Reading a minibinder's grip on a DUF6471 domain

A proline sits in a loop of the target, and one helix of the binder runs across it. Which side chains suit that proline and the helices around it? The target is a DUF6471 domain-containing protein from Burkholderiaceae, and the binder is a minibinder of 68 residues. Every structure and every binding effect described here comes from computation; none was measured.

Target sequence: MSDADPPWAGLASRVVRVVLARKDFSYAQLSEALSSVRVRESERSLASRVSRGRIKLELLLQILSVTGAKIPSLWDEALCASGTWEHRASAVVAAELSRQPTVTIDELALRMVRLGADLTEKTLASHLSRGTLSLPEFLQCLVALGSSSLERYVDYEDLIAAVQVTNNAQVE

Starting binder sequence: SLAEKFYEAFTKMSDEEIIETIKNAEKAHAEFVENSSDLDDDEVVEAYLAYQKLRNAALIVLQEHAQQ

Predicted complex (target, then binder):
Amino acid sequence: MSDADPPWAGLASRVVRVVLARKDFSYAQLSEALSSVRVRESERSLASRVSRGRIKLELLLQILSVTGAKIPSLWDEALCASGTWEHRASAVVAAELSRQPTVTIDELALRMVRLGADLTEKTLASHLSRGTLSLPEFLQCLVALGSSSLERYVDYEDLIAAVQVTNNAQVE
Amino acid sequence: SLAEKFYEAFTKMSDEEIIETIKNAEKAHAEFVENSSDLDDDEVVEAYLAYQKLRNAALIVLQEHAQQ
Repeated sequence: MSDADPPWAGLASRVVRVVLARKDFSYAQLSEALSSVRVRESERSLASRVSRGRIKLELLLQILSVTGAKIPSLWDEALCASGTWEHRASAVVAAELSRQPTVTIDELALRMVRLGADLTEKTLASHLSRGTLSLPEFLQCLVALGSSSLERYVDYEDLIAAVQVTNNAQVE
Repeated sequence: SLAEKFYEAFTKMSDEEIIETIKNAEKAHAEFVENSSDLDDDEVVEAYLAYQKLRNAALIVLQEHAQQ
């Protein structure tokens, strides 16, 4: 897995920081709360990963759960499912894909590559099946699908900034 | 093609039958992935792509019914 493009890693960091700010959670409180979903990560390690945007979608979902943050209604069934957090991450992306059933995985991978993702259809399919998509990749996926599911935590300015940086390196 | 075969099959089903088929396929795929911890990625990818073709065909038929 290559490093995420800087604007998308920065956007992933911002999503988490907005969630925490809205719930008035410190990283110390988050570290303690995450033990309830069997995530054993120190306050300093969490702060480091969040600041760098080195976050899997799975971890965002765990954070939303333990902080009581609002989730899109589209994700309700996926997050109510019993099973691993990887399975829930896979189900969240499946819910997003269900809104655009004419978009094949091949086409989604192409759109995500245009947004700076470093992946193939095979790698994307593996991530989608196993629930191992990174948060930067998930954000690229949402933009590629035209989804507004994270609009509570990512505003239009943030999306424009990431797209503008991607366009500066653009092939199209 | 597999996608065309799924589509044709779903056009002959009620919405309730289509929805049940999606739920069963989703459960089966989740169980496959859970039981494939020492995975050949090629097998997981092939299974996922087939599952997505089934799901997409079903959703397209459901959308067409809703627009009628």

The proline is the target's P101. In the starting design, the binder's N56, L59, I60 and Q63 all touch it, and N56 also hydrogen-bonds to its backbone. These residues lie on the binder's helix 3, spaced so that they share one face. Further back along that helix, Y48 and L49 rest against the target's I105 and A125, while V45 meets K122, A125 and S126. Charge gathers at the near end: the binder's D42 pairs with the target's K122, and D41 with R130. From helix 2, H29 hydrogen-bonds to the target's S129. This design is the first incumbent, and each variant is compared with the incumbent of its moment.

Does V to F at position 45 make the binder–target association less stable? Yes, the association is predicted to become far less stable, and the incumbent stays. V45, on helix 3, nestles against the target's K122, A125 and S126. With F45 the model finds no placement it can trust, so the new contacts cannot be read. The likely reason is size: the ring may be too large for this spot.

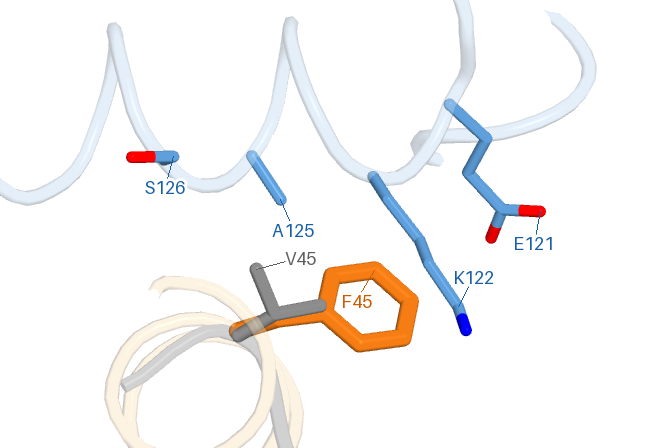
V to F at position 45, with the old side chain gray, the new one orange and the target's E121, K122, A125 and S126 blue. In every panel, a dashed line is a polar contact in that particular model; a bond that most other predictions lack is treated as absent in the text.

Does the variant with I to V at position 60 bind the target less well than the incumbent? Yes, it is predicted to bind less well, so I60 is kept. Near the far end of helix 3, I60 covers both P101 and T102 of the target. V60 still reaches P101 but loses T102. Valine is one carbon shorter, which probably explains the lost coverage.

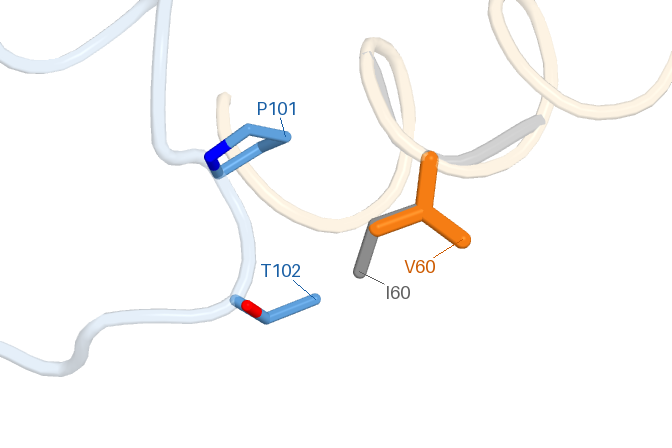
I to V at position 60, shown with the target's P101 and T102.

Should I expect D to W at position 42 to leave binding to the target intact, or change it? Change it, much for the worse by prediction; the incumbent is unchanged. D42, early in helix 3, forms a salt bridge with the target's K122. W42 has no reliable modelled position. Tryptophan is bulky and carries no charge, so it cannot replace that salt bridge, which plausibly contributes to the loss.

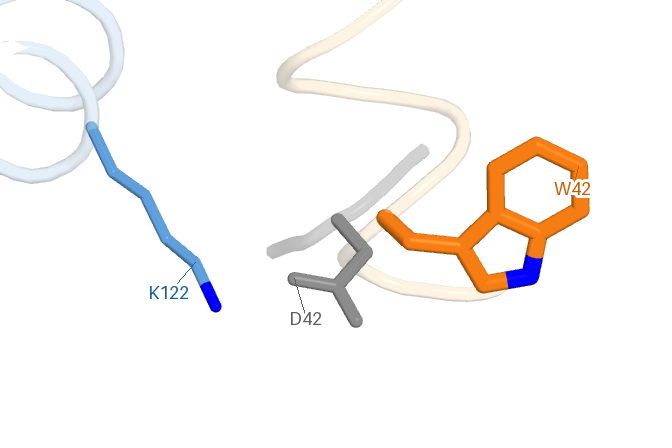
D to W at position 42, laid onto the earlier design's pose, with the target's K122.

How, does the variant with Q to M at position 52 fare against the target compared with the incumbent? It is predicted to fare better, and it becomes the new incumbent. Q52, midway along helix 3, touches only the target's I105. M52 keeps that contact and adds L97. Both target residues are greasy, so a long nonpolar side chain probably suits them better than a polar amide.

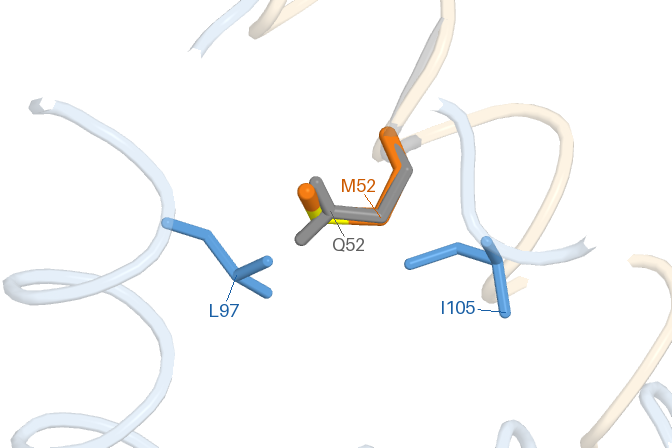
Q to M at position 52, with the target's L97 and I105.

What is the impact of A to M at position 3 on the binding strength of this binder? Predicted binding strength decreases, and A3 stays. The residue is on helix 1 and has no lasting contact with the target, either as alanine or as methionine. The contacts therefore do not explain the drop.

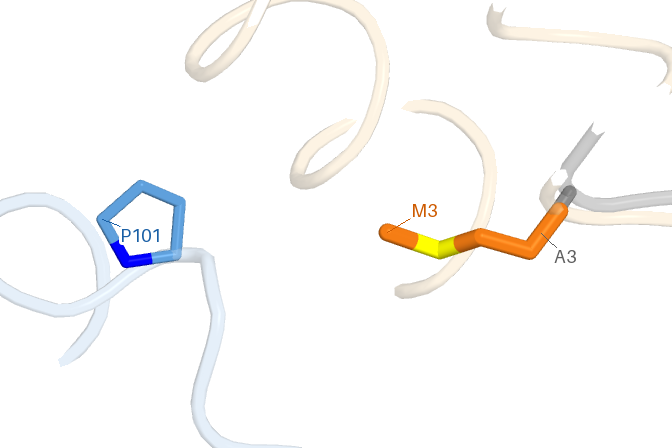
A to M at position 3, with the target's P101.

Does S to A at position 36 improve or worsen binding to the target? Neither; it looks neutral by prediction, and the incumbent is retained. S36 lies in the loop between helices 2 and 3 and only grazes the target's R130. A36 does the same. With so little contact before or after, a small change in polarity has little to act on.

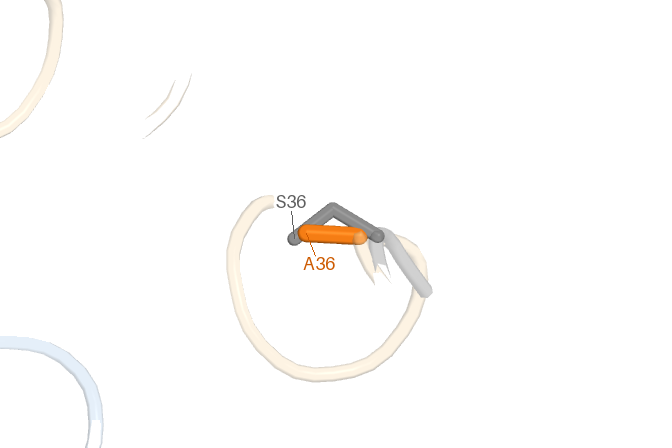
S to A at position 36; no target residue is close enough to be drawn.

Does L to K at position 49 make the association less stable? Yes, it is predicted to become less stable, so L49 remains. On helix 3, L49 lies against the target's I105, E121 and A125. K49 gains a salt bridge with E121 and still rests on it, but gives up I105 and A125. The new charge pair apparently does not repay the lost nonpolar contact.

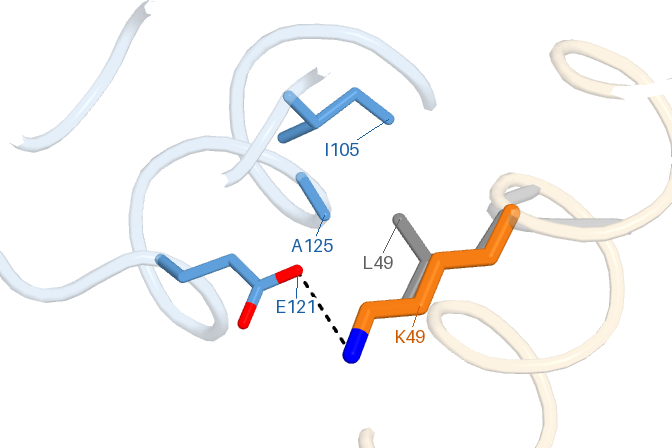
L to K at position 49, with the target's I105, E121 and A125.

Does the variant with L to N at position 49 bind less well than the incumbent? Yes, far less well by prediction, and L49 is kept again. Its three neighbors on the target are the same I105, E121 and A125, but N49 leaves the model without a dependable arrangement. Asparagine is short and polar, a doubtful match for the greasy part of this site.

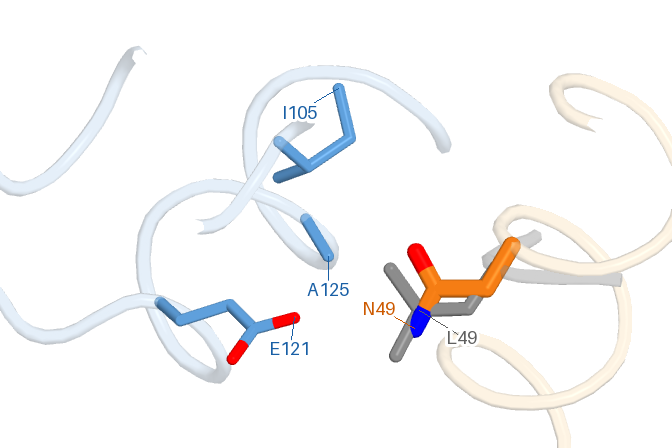
L to N at position 49, with the target's I105, E121 and A125.

Should I expect I to K at position 19 to leave binding intact, or change it? Change it, for the better by prediction, and K19 joins the incumbent. This position is on helix 2, where neither isoleucine nor lysine holds a steady contact with the target. Nothing at the interface accounts for the gain.

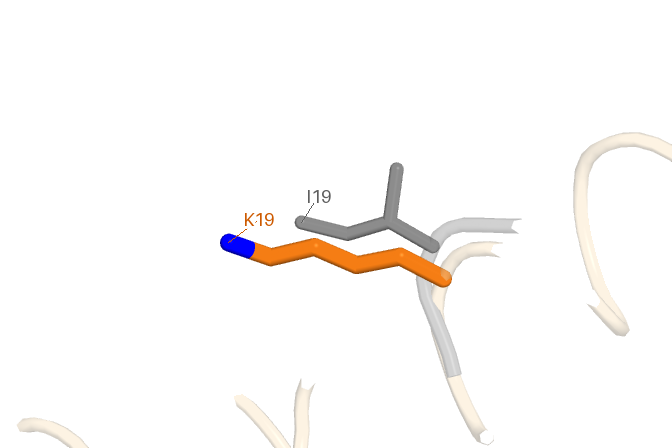
I to K at position 19; no target residue is close enough to be drawn.

How does the variant with V to A at position 45 fare compared with the incumbent? It is predicted to fare better, and it is carried forward. V45 touches the target's K122, A125 and S126, whereas A45 keeps only K122. Around it, the binder's E46 takes over the salt bridge with K122 from D42, and the backbone of L39 gains a hydrogen bond to R130. A smaller side chain may let the neighbors settle better, which would also fit the poor showing of phenylalanine here.

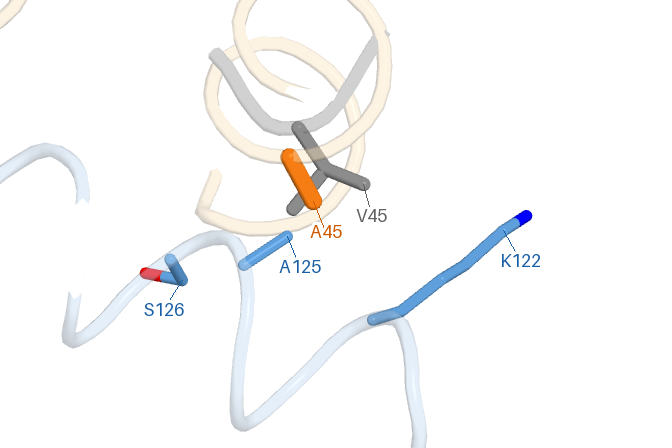
V to A at position 45, with the target's K122, A125 and S126.

What is the impact of S to A at position 36 on binding strength, now that the incumbent has changed? Predicted binding strength is unaffected, and S36 stays for now. Serine and alanine alike make only slight contact with the target's R130 from the loop. The altered surroundings do not change the earlier answer.

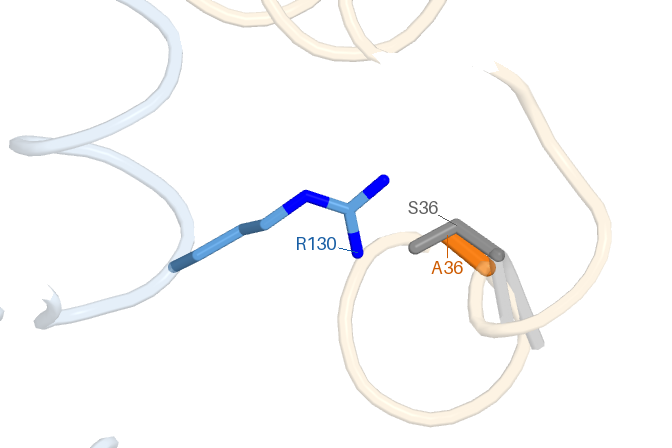
S to A at position 36, with the target's R130.

Does R to N at position 55 improve or worsen binding? It worsens it by a large margin in the prediction, so R55 is retained. In the incumbent, R55 reaches from helix 3 to hydrogen-bond with the backbone of the target's A94 and lie against that residue. N55 holds no steady contact. Asparagine is much shorter, so it probably cannot span the gap.

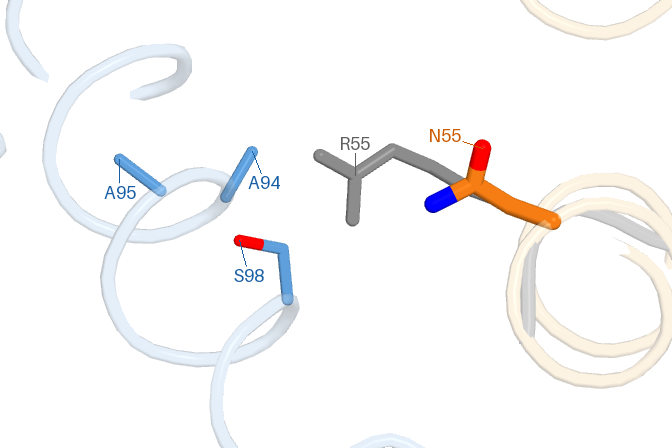
R to N at position 55, with the target's A94, A95 and S98.

Do A to V at position 45 and Y to F at position 48, made together, render the association less stable? Yes, far less stable by prediction, and the incumbent keeps A45 and Y48. V45 regains the target's A125 and S126 beside K122, and the salt bridge to K122 passes back from E46 to D42. F48 touches the same I105, A125, L128 and S129 as Y48 did. More contacts do not bring a better result here. Valine was already the weaker choice at 45, but the pair does not show how much of the loss belongs to either substitution.

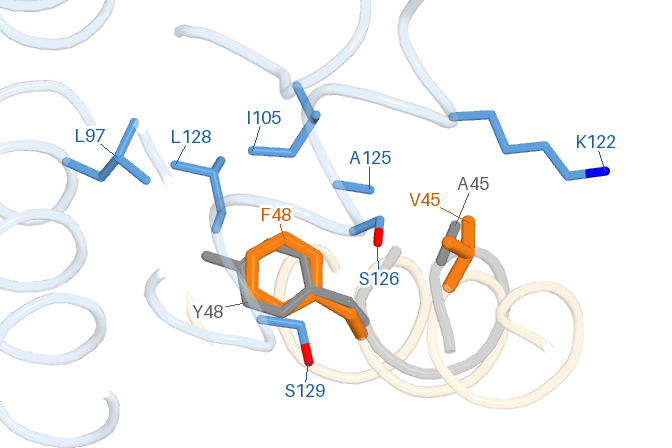
A to V at position 45 and Y to F at position 48, with the target's L97, I105, K122, A125, S126, L128 and S129.

Does the variant with S to G at position 37 bind less well than the incumbent? No, it is predicted to bind just as well, though the incumbent is kept. This loop residue has no steady contact with the target in either form, which is consistent with the flat result.

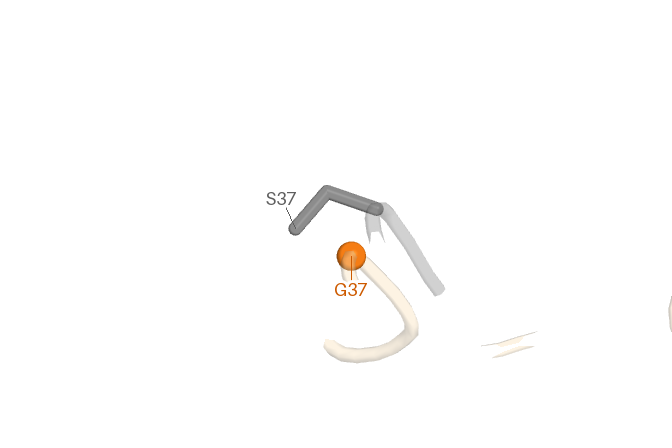
S to G at position 37; no target residue is close enough to be drawn.

Should I expect S to A at position 36 together with L to V at position 39 to leave binding intact, or change it? Change it, for the better by prediction, and both substitutions enter the incumbent. The backbone of A36 now hydrogen-bonds to the target's R130, and V39 keeps the backbone hydrogen bond that L39 had. A45 also regains A125 and S126. Alanine at 36 was neutral alone, so the gain may come from V39 or from the combination; valine alone is untested.

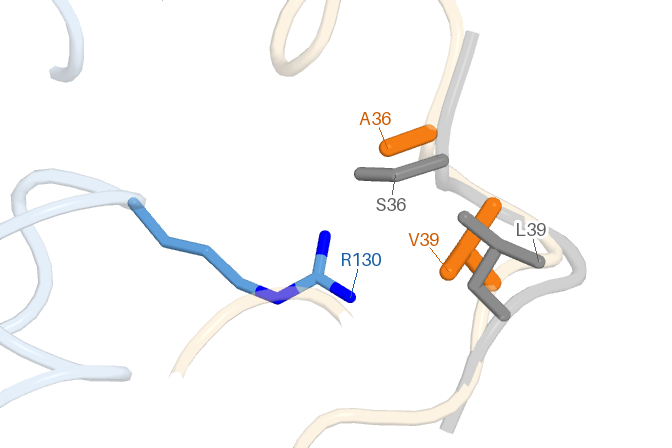
S to A at position 36 and L to V at position 39, with the target's R130.

How does the variant with H to S at position 29 fare compared with the incumbent? It is predicted to fare worse, so H29 stays. From helix 2, H29 hydrogen-bonds to the target's S129; S29 makes no steady contact, probably because serine is too short. Contacts on helix 3 thin out too: A45 loses A125 and S126, and Y48 loses I105.

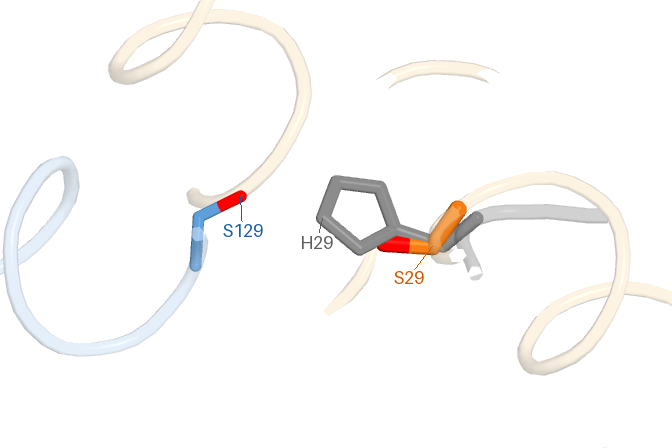
H to S at position 29, with the target's S129.

What is the impact of V to W at position 44 and Y to H at position 48, made together, on binding strength? Predicted binding strength decreases sharply, and the incumbent stands. V44 rests on the target's R130, and Y48 on I105, A125, L128 and S129. Neither W44 nor H48 has a trustworthy modelled placement. Bulk at 44 and lost aromatic surface at 48 are both possible causes, but the pair cannot separate them.

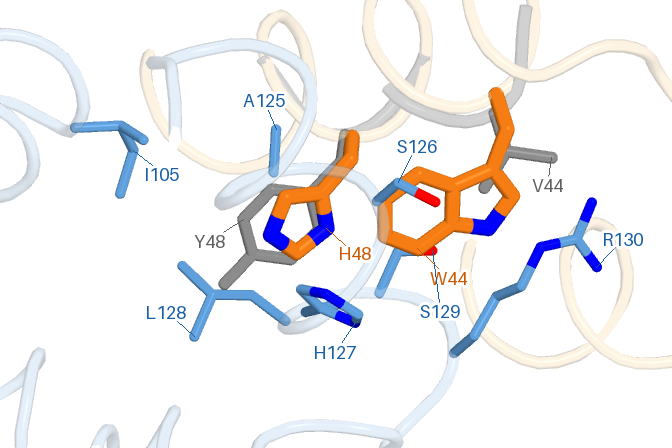
V to W at position 44 and Y to H at position 48, laid onto the earlier design's pose, with the target's I105, A125, S126, H127, L128, S129 and R130.

The best design overall is the one carrying K19, A36, V39, A45 and M52. It is predicted to bind far better than the starting design, with a confidently modelled interface.

Final binder sequence: SLAEKFYEAFTKMSDEEIKETIKNAEKAHAEFVENASDVDDDEVAEAYLAYMKLRNAALIVLQEHAQQ

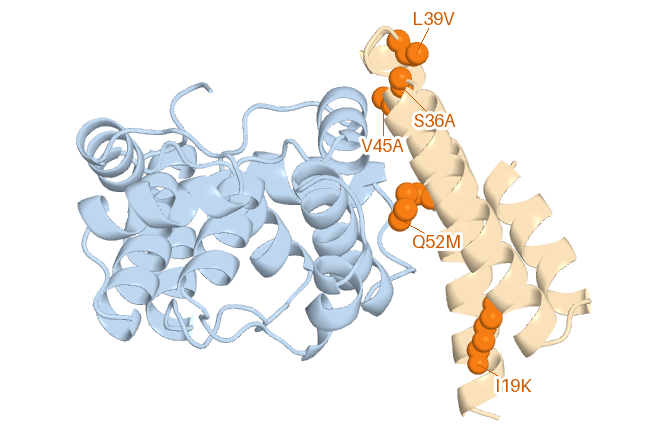
The whole final complex, target pale blue and binder pale orange, with the side chains that differ from the start as orange spheres.

What does this target want from a binder? The predictions favor a helix with a nonpolar center and polar or charged residues around it. Position 49 needs a greasy side chain such as leucine, since lysine and asparagine both lose ground, and position 52 prefers methionine to glutamine beside L97 and I105. Position 45 favors small alanine; avoid phenylalanine there. At 60, isoleucine covers P101 and T102 better than valine. Long polar reach matters at 55, where arginine meets the backbone of A94, and histidine is favored over serine at 29 to meet S129. Keep an acid near K122, from 42 or 46, and avoid tryptophan at 42. Tyrosine at 48 and valine at 44 look worth keeping, though their replacements were tried only in pairs. In the loop, alanine at 36 with valine at 39 is favored as a pair. N56, L59 and Q63 also touch P101, and D41 pairs with R130, but these four were never varied, so their importance is inferred from contacts alone. Lysine at 19 helps and methionine at 3 hurts for reasons the interface does not show.